# Nanobody swaps against a bacterial SnoaL-like polyketide cyclase

This site on a bacterial SnoaL-like polyketide cyclase posed a mixed chemical problem. Aromatic and aliphatic side chains lay beside a helix bearing both charges, with an acidic tail nearby, so a binder had to cover nonpolar surface without stranding polar groups. All complexes here were modeled, and every outcome was predicted from them rather than measured.

Target: MNPKALATRSAREVLEDHLNLAKGWDFETDLARNFDPDIVLMTTYGLFRGVEGLRQKVRLLQEQLPEGEWTYHTIMVERHLGFLEWSGVGTNGARVEDGADSYLIEDGKIRAMTIHYTVLPGSPSED

Starting nanobody: QVQLVESGGGLVQAGGSLKVSCAASGRTVDLATFAWFRQAPGKEREFVSGILGTVVTHYADSVKGRFTISRDNTKNTVSLQMDSLKPEDTAVYYCAASRPWYPFGEREDDYTYWGQGTQVTVSS

Numbering is sequential along each chain and follows no antibody scheme. Each variant was compared with its parent, the best design at that point.

## D30A+T54Y

D30A+T54Y scored far below the parent. In CDR2, T54 had rested against target E63 and hydrogen-bonded to it, partly through backbone, while D30 in CDR1 had no lasting contact. The variant could not be placed reliably; tyrosine may have been too bulky for that polar fit.

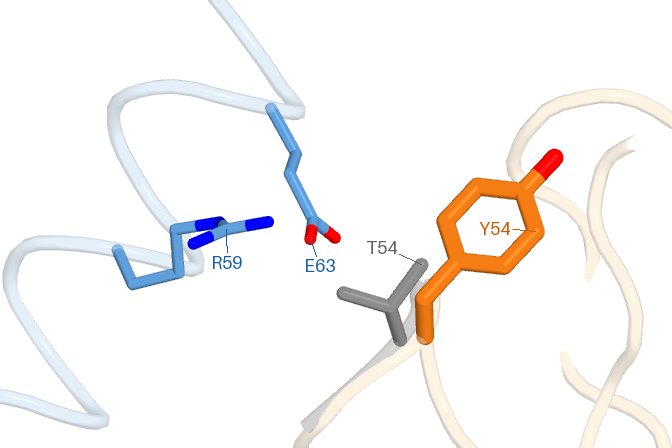
T54Y beside target R59 and E63, with the old side chain gray, the new one orange and target residues blue. The close-ups each come from a single predicted structure, whose polar contacts are dashed; the text goes by what most predictions agree on, which may be fewer bonds.

## T54S+W101H

T54S+W101H ranked far lower, with no dependable binding geometry. Serine kept the hydroxyl of T54 but lost its methyl. Histidine shrank the CDR3 tryptophan that had covered target L60, E63, Q64 and V119. Either loss could have mattered.

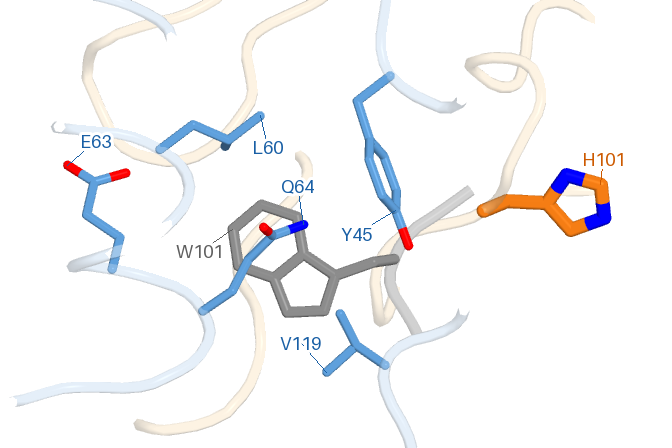
W101H, overlaid on the parent's pose, with target Y45, L60, E63, Q64 and V119.

## T54I+Y102K

With T54I+Y102K, the design scored far below the parent and its placement became uncertain. Isoleucine preserved threonine's branching but offered target E63 no hydroxyl. Y102 had made no steady contact, though lysine there could have unsettled CDR3.

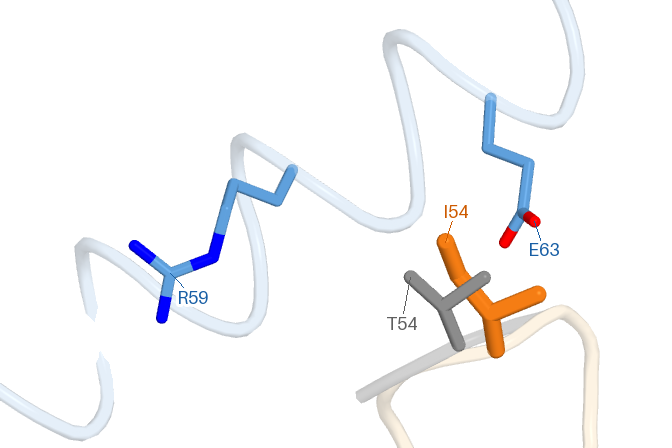
T54I near target R59 and E63.

## L52I+G53M

The CDR2 pair L52I+G53M ranked lower. I52 kept leucine's contact with target Y45 and added L60. Where glycine had only grazed target E63, M53 met L60, E63 and Q64.

The nanobody shifted, bringing its T28, L31 and V55 against target P121, A94 and L60, respectively, while its W101 lost target L60, Q64 and V119. Methionine apparently competed for the tryptophan's surface, and the new contacts did not compensate.

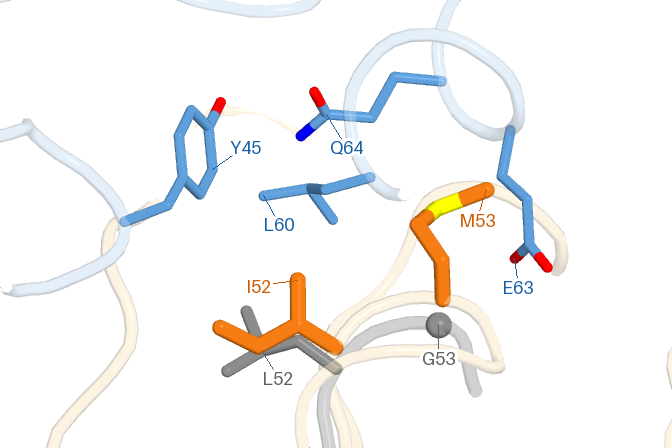
L52I+G53M with target Y45, L60, E63 and Q64.

## W101Q+E106P

W101Q+E106P scored far below the parent and yielded no trustworthy complex. Glutamine removed the broad ring that had lain on target L60 and V119. E106 had no stable target partner, but proline may have restricted the CDR3 backbone.

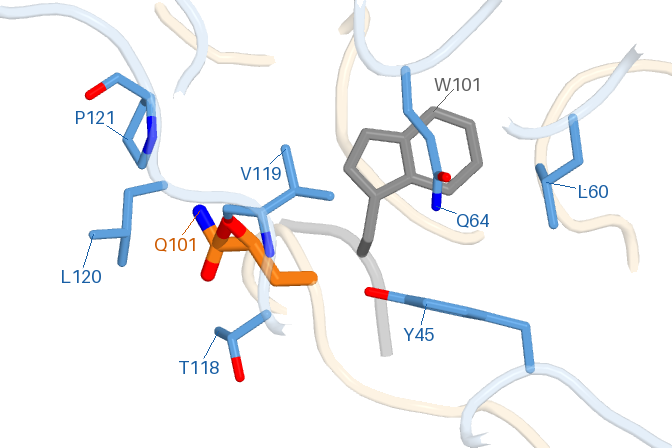
W101Q among target residues including Y45, L60, Q64 and V119.

## T54M+P103N

T54M+P103N ranked far lower. Methionine could not reproduce threonine's hydroxyl chemistry at target E63, and asparagine replaced a rigid CDR3 proline that had touched target T44. Both were plausible costs, although the new contacts remained unresolved.

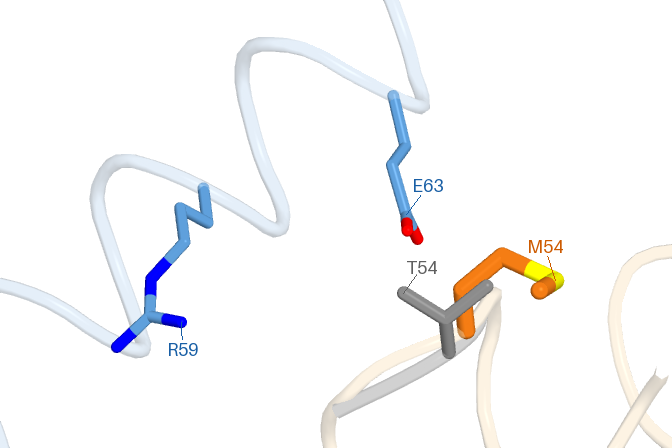
T54M beside target R59 and E63.

## T54S+H58N

T54S+H58N scored far below the parent, without a reliable pose. Since H58 in CDR2 had no steady contact, a hydroxyl alone may have been insufficient opposite target E63: threonine's methyl could have helped orient it. An indirect effect of H58N remained possible.

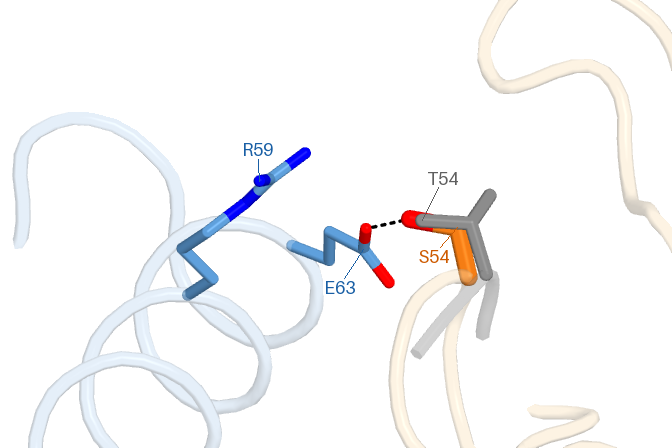
T54S with target R59 and E63.

## L52M+W101F

L52M+W101F ranked far lower. Both swaps stayed hydrophobic, yet the model found no convincing placement. Methionine was more flexible than the leucine against target Y45, and phenylalanine was smaller than tryptophan, suggesting that shape mattered as well as hydrophobicity.

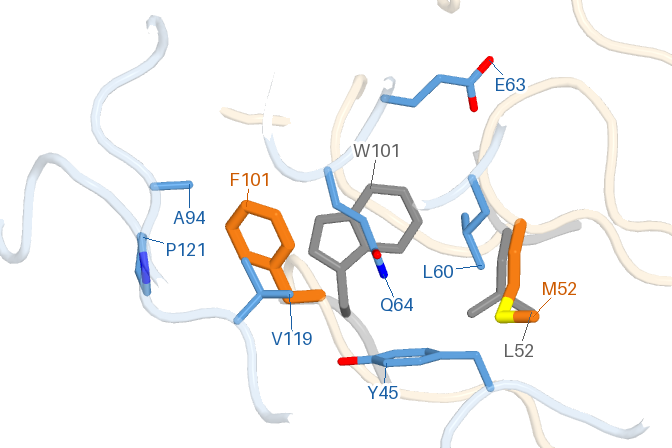
L52M+W101F with target residues including Y45, L60, Q64 and V119.

## R27Q+G53L

The R27Q+G53L variant scored far below the parent, and its orientation was unclear. Glutamine removed the CDR1 charge that had formed a salt bridge with target D127. Leucine added bulk beside target E63, where it may have crowded the helix.

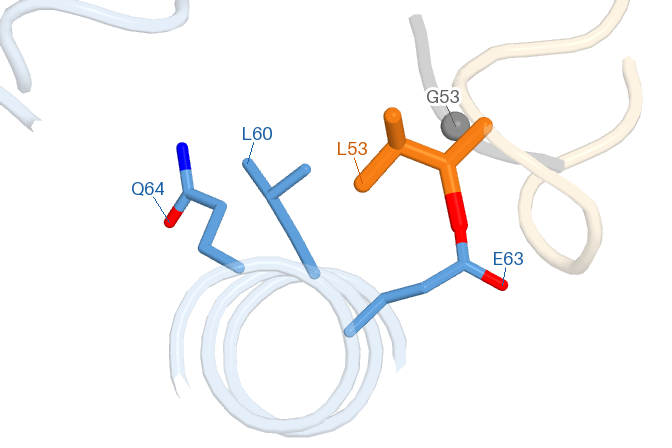
G53L near target L60, E63 and Q64.

## R27N+V56D

R27N+V56D ranked far lower and gave no credible pose. Besides removing the arginine paired with target D127, it put a carboxylate where V56 in CDR2 had nestled against target F48 and L60. Burying that charge was probably costly.

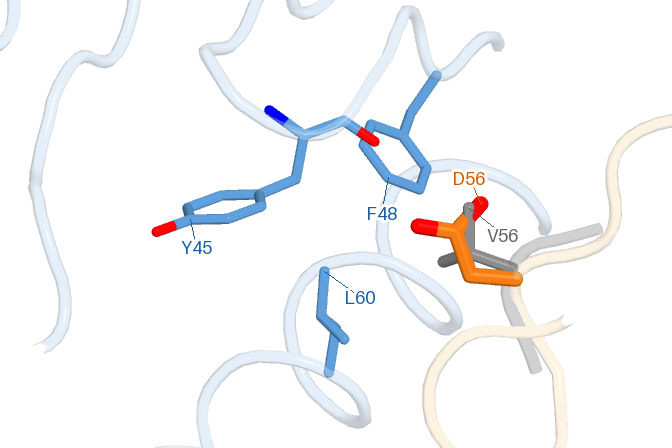
V56D, overlaid on the parent's pose, with target Y45, F48 and L60.

## G53E+T54Q

G53E+T54Q scored far below the parent. The new contacts were uncertain, but glutamate could have repelled target E63, while the longer glutamine may have failed to match threonine's hydrogen-bond geometry.

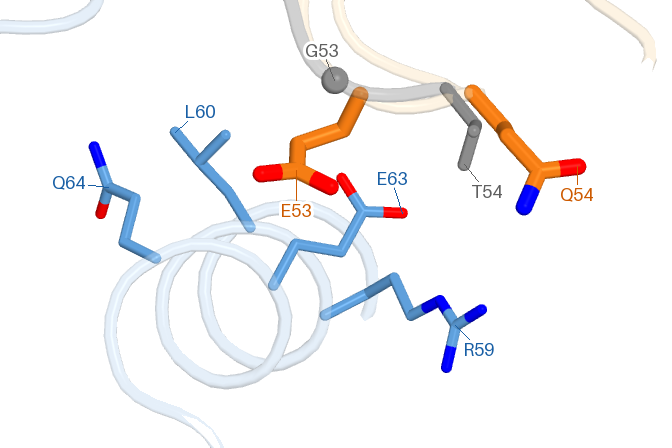
G53E+T54Q, superimposed on the parent's pose, with target R59, L60, E63 and Q64.

## W101H+R107Y

W101H+R107Y, both in CDR3, ranked far lower and could not be positioned with confidence. R107 had no persistent contact, so the likelier cause was histidine's smaller, more polar ring in place of the tryptophan spanning target L60 and V119.

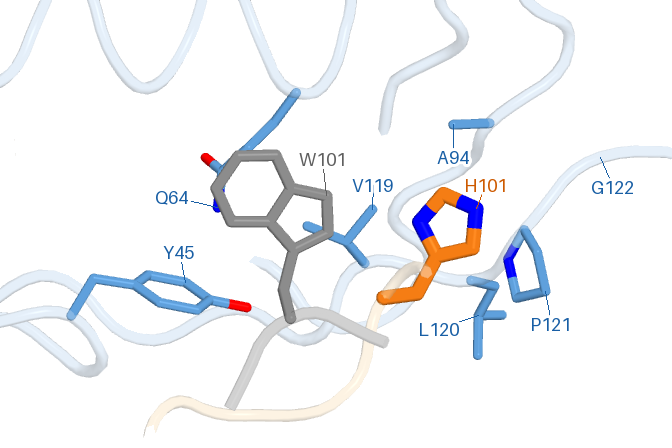
W101H, overlaid on the parent's pose, with target residues including Y45, Q64 and V119.

## R27N+P103Y

R27N+P103Y ranked about level with the parent and was not kept. N27 traded the salt bridge to target D127 for a hydrogen bond to target S125. Y103 retained proline's contact with target T44 and extended to Y45 and G46. Both swaps may have been neutral, or they may have offset each other. The result pointed toward V56D as the main liability in R27N+V56D.

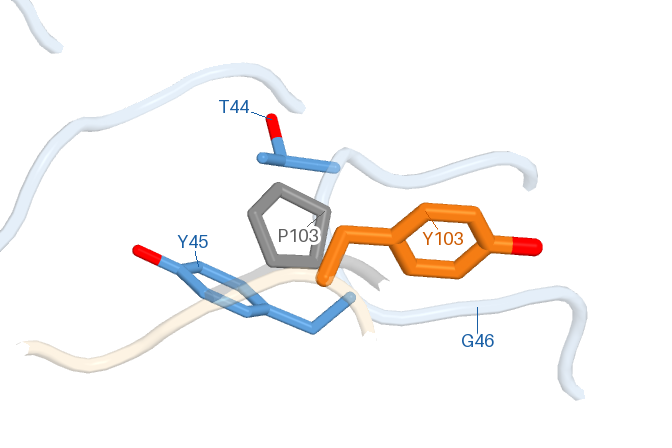
P103Y beside target T44, Y45 and G46.

## D30G+W101H

D30G+W101H scored far below the parent, with no well-defined complex. D30 had not engaged the target steadily, although glycine could have loosened CDR1. W101H had now fared badly alongside three different swaps, strengthening the inference that the large ring mattered.

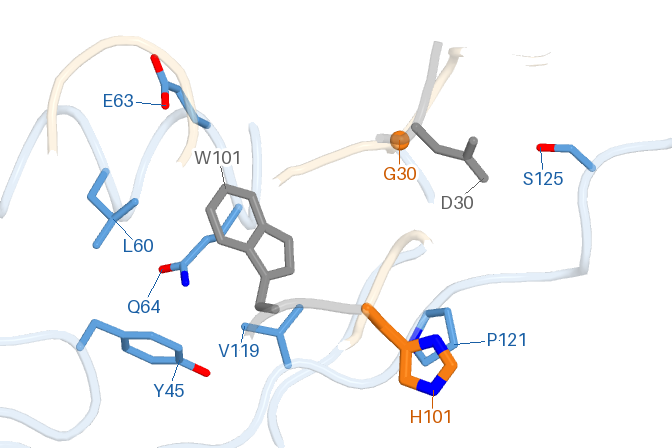
D30G+W101H, laid onto the parent's pose, with target residues including L60, V119 and S125.

## V29S+F104Q

V29S+F104Q scored above the parent and replaced it. Neither position 29 in CDR1 nor 104 in CDR3 held a steady target contact before or after. However, the binder's W101 and P103 both gained packing against target Y45. The polar replacements may have let the loops settle differently, but their contributions were not separated.

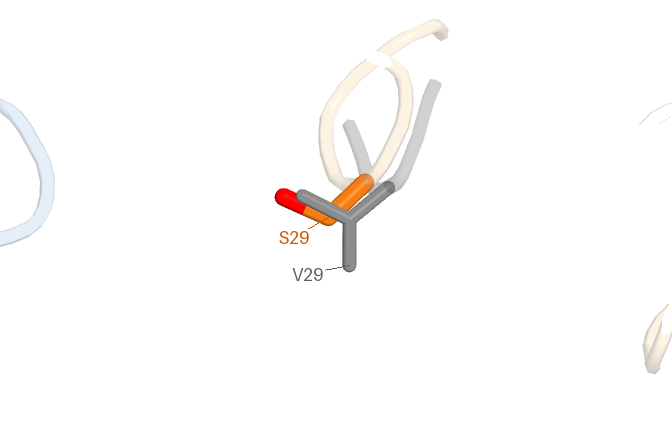
V29S, with no target residue close enough to draw.

## R27V+L52D

R27V+L52D ranked far lower than the new parent and lacked a reliable placement. R27 had no steady contact in this parent, whereas L52 still leaned on target Y45. Aspartate was probably a poor match for that aromatic surface.

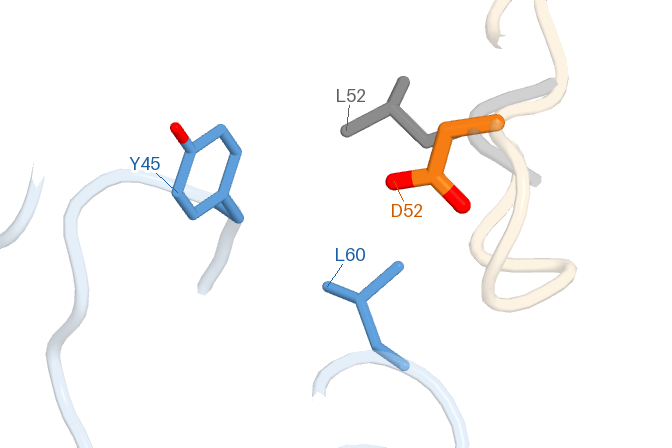
L52D, overlaid on the parent's pose, with target Y45 and L60.

## G53P+V55Y

G53P+V55Y scored far below the parent, leaving the interface undefined. Proline may have distorted CDR2 where glycine had brushed target E63. Tyrosine may also have been too large for valine's place against target Q56 and R59.

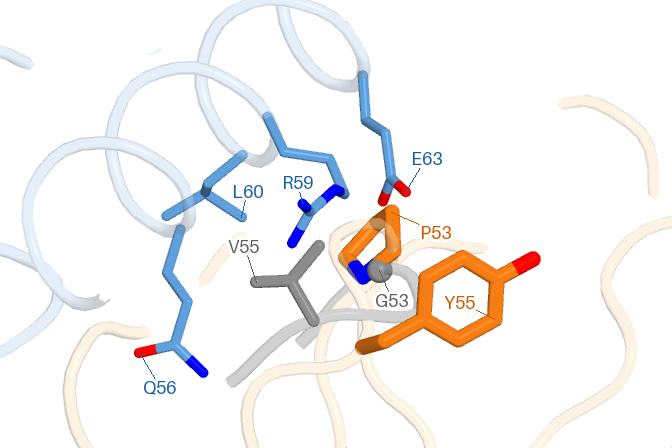
G53P+V55Y, superimposed on the parent's pose, with target Q56, R59, L60 and E63.

## F34M+D110E

F34M+D110E ranked higher and was carried forward. Position 34 in CDR1 and position 110 in CDR3 made no lasting target contact in either design. Framework K75 newly touched target E63, but the contacts did not explain how either swap helped.

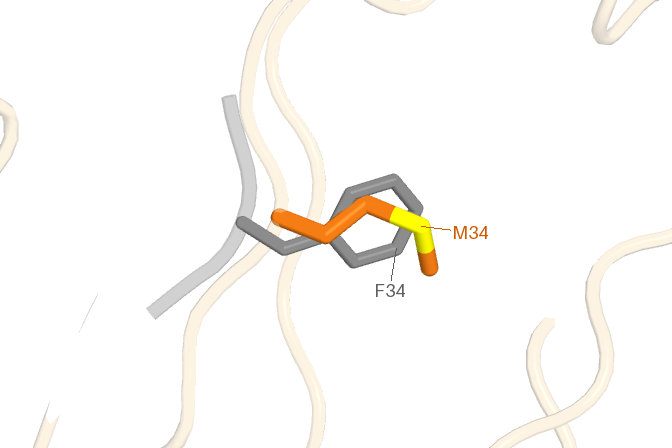
F34M, with no target residue near enough to show.

## The design with V29S+F34M+F104Q+D110E

The best design combined V29S+F104Q with F34M+D110E. It ranked far higher than the start, and its interface was modeled with confidence.

Final nanobody: QVQLVESGGGLVQAGGSLKVSCAASGRTSDLATMAWFRQAPGKEREFVSGILGTVVTHYADSVKGRFTISRDNTKNTVSLQMDSLKPEDTAVYYCAASRPWYPQGEREDEYTYWGQGTQVTVSS

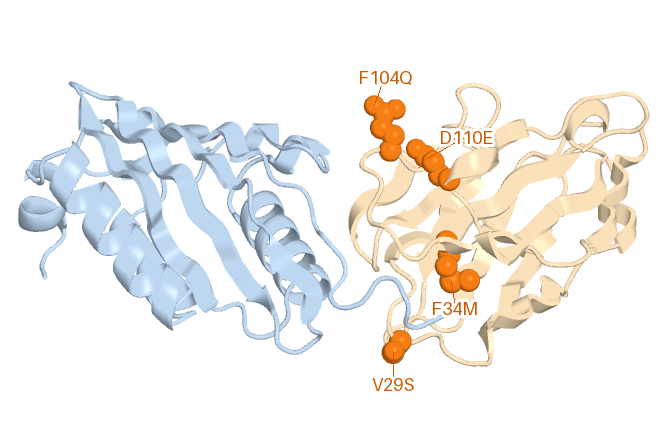
The final complex, with the target pale blue, the binder pale orange and side chains that differ from the start as orange spheres.

## What the predictions favored

The predictions favored keeping the binder's central contacts: the broad ring of W101 across target Y45, L60, E63, Q64 and V119, and the compact, hydrogen-bonding T54 at target E63. Modest nonpolar side chains surrounded them, with L52 on target Y45, V55 on target Q56, R59 and L60, V56 on target F48, and P103 on target T44 and Y45. At the tail, target D127 formed salt bridges with the binder's R27 and R99 and a hydrogen bond with its Y113. Positions 27 and 103 appeared more tolerant, accepting asparagine and tyrosine together.

Because all swaps came in pairs, these preferences remained inferences. The models argued against replacing T54 or W101, enlarging G53, or placing acidic side chains at binder positions 52, 53 or 56. Predicted binding improved when those residues were preserved and loop positions outside the direct interface were changed.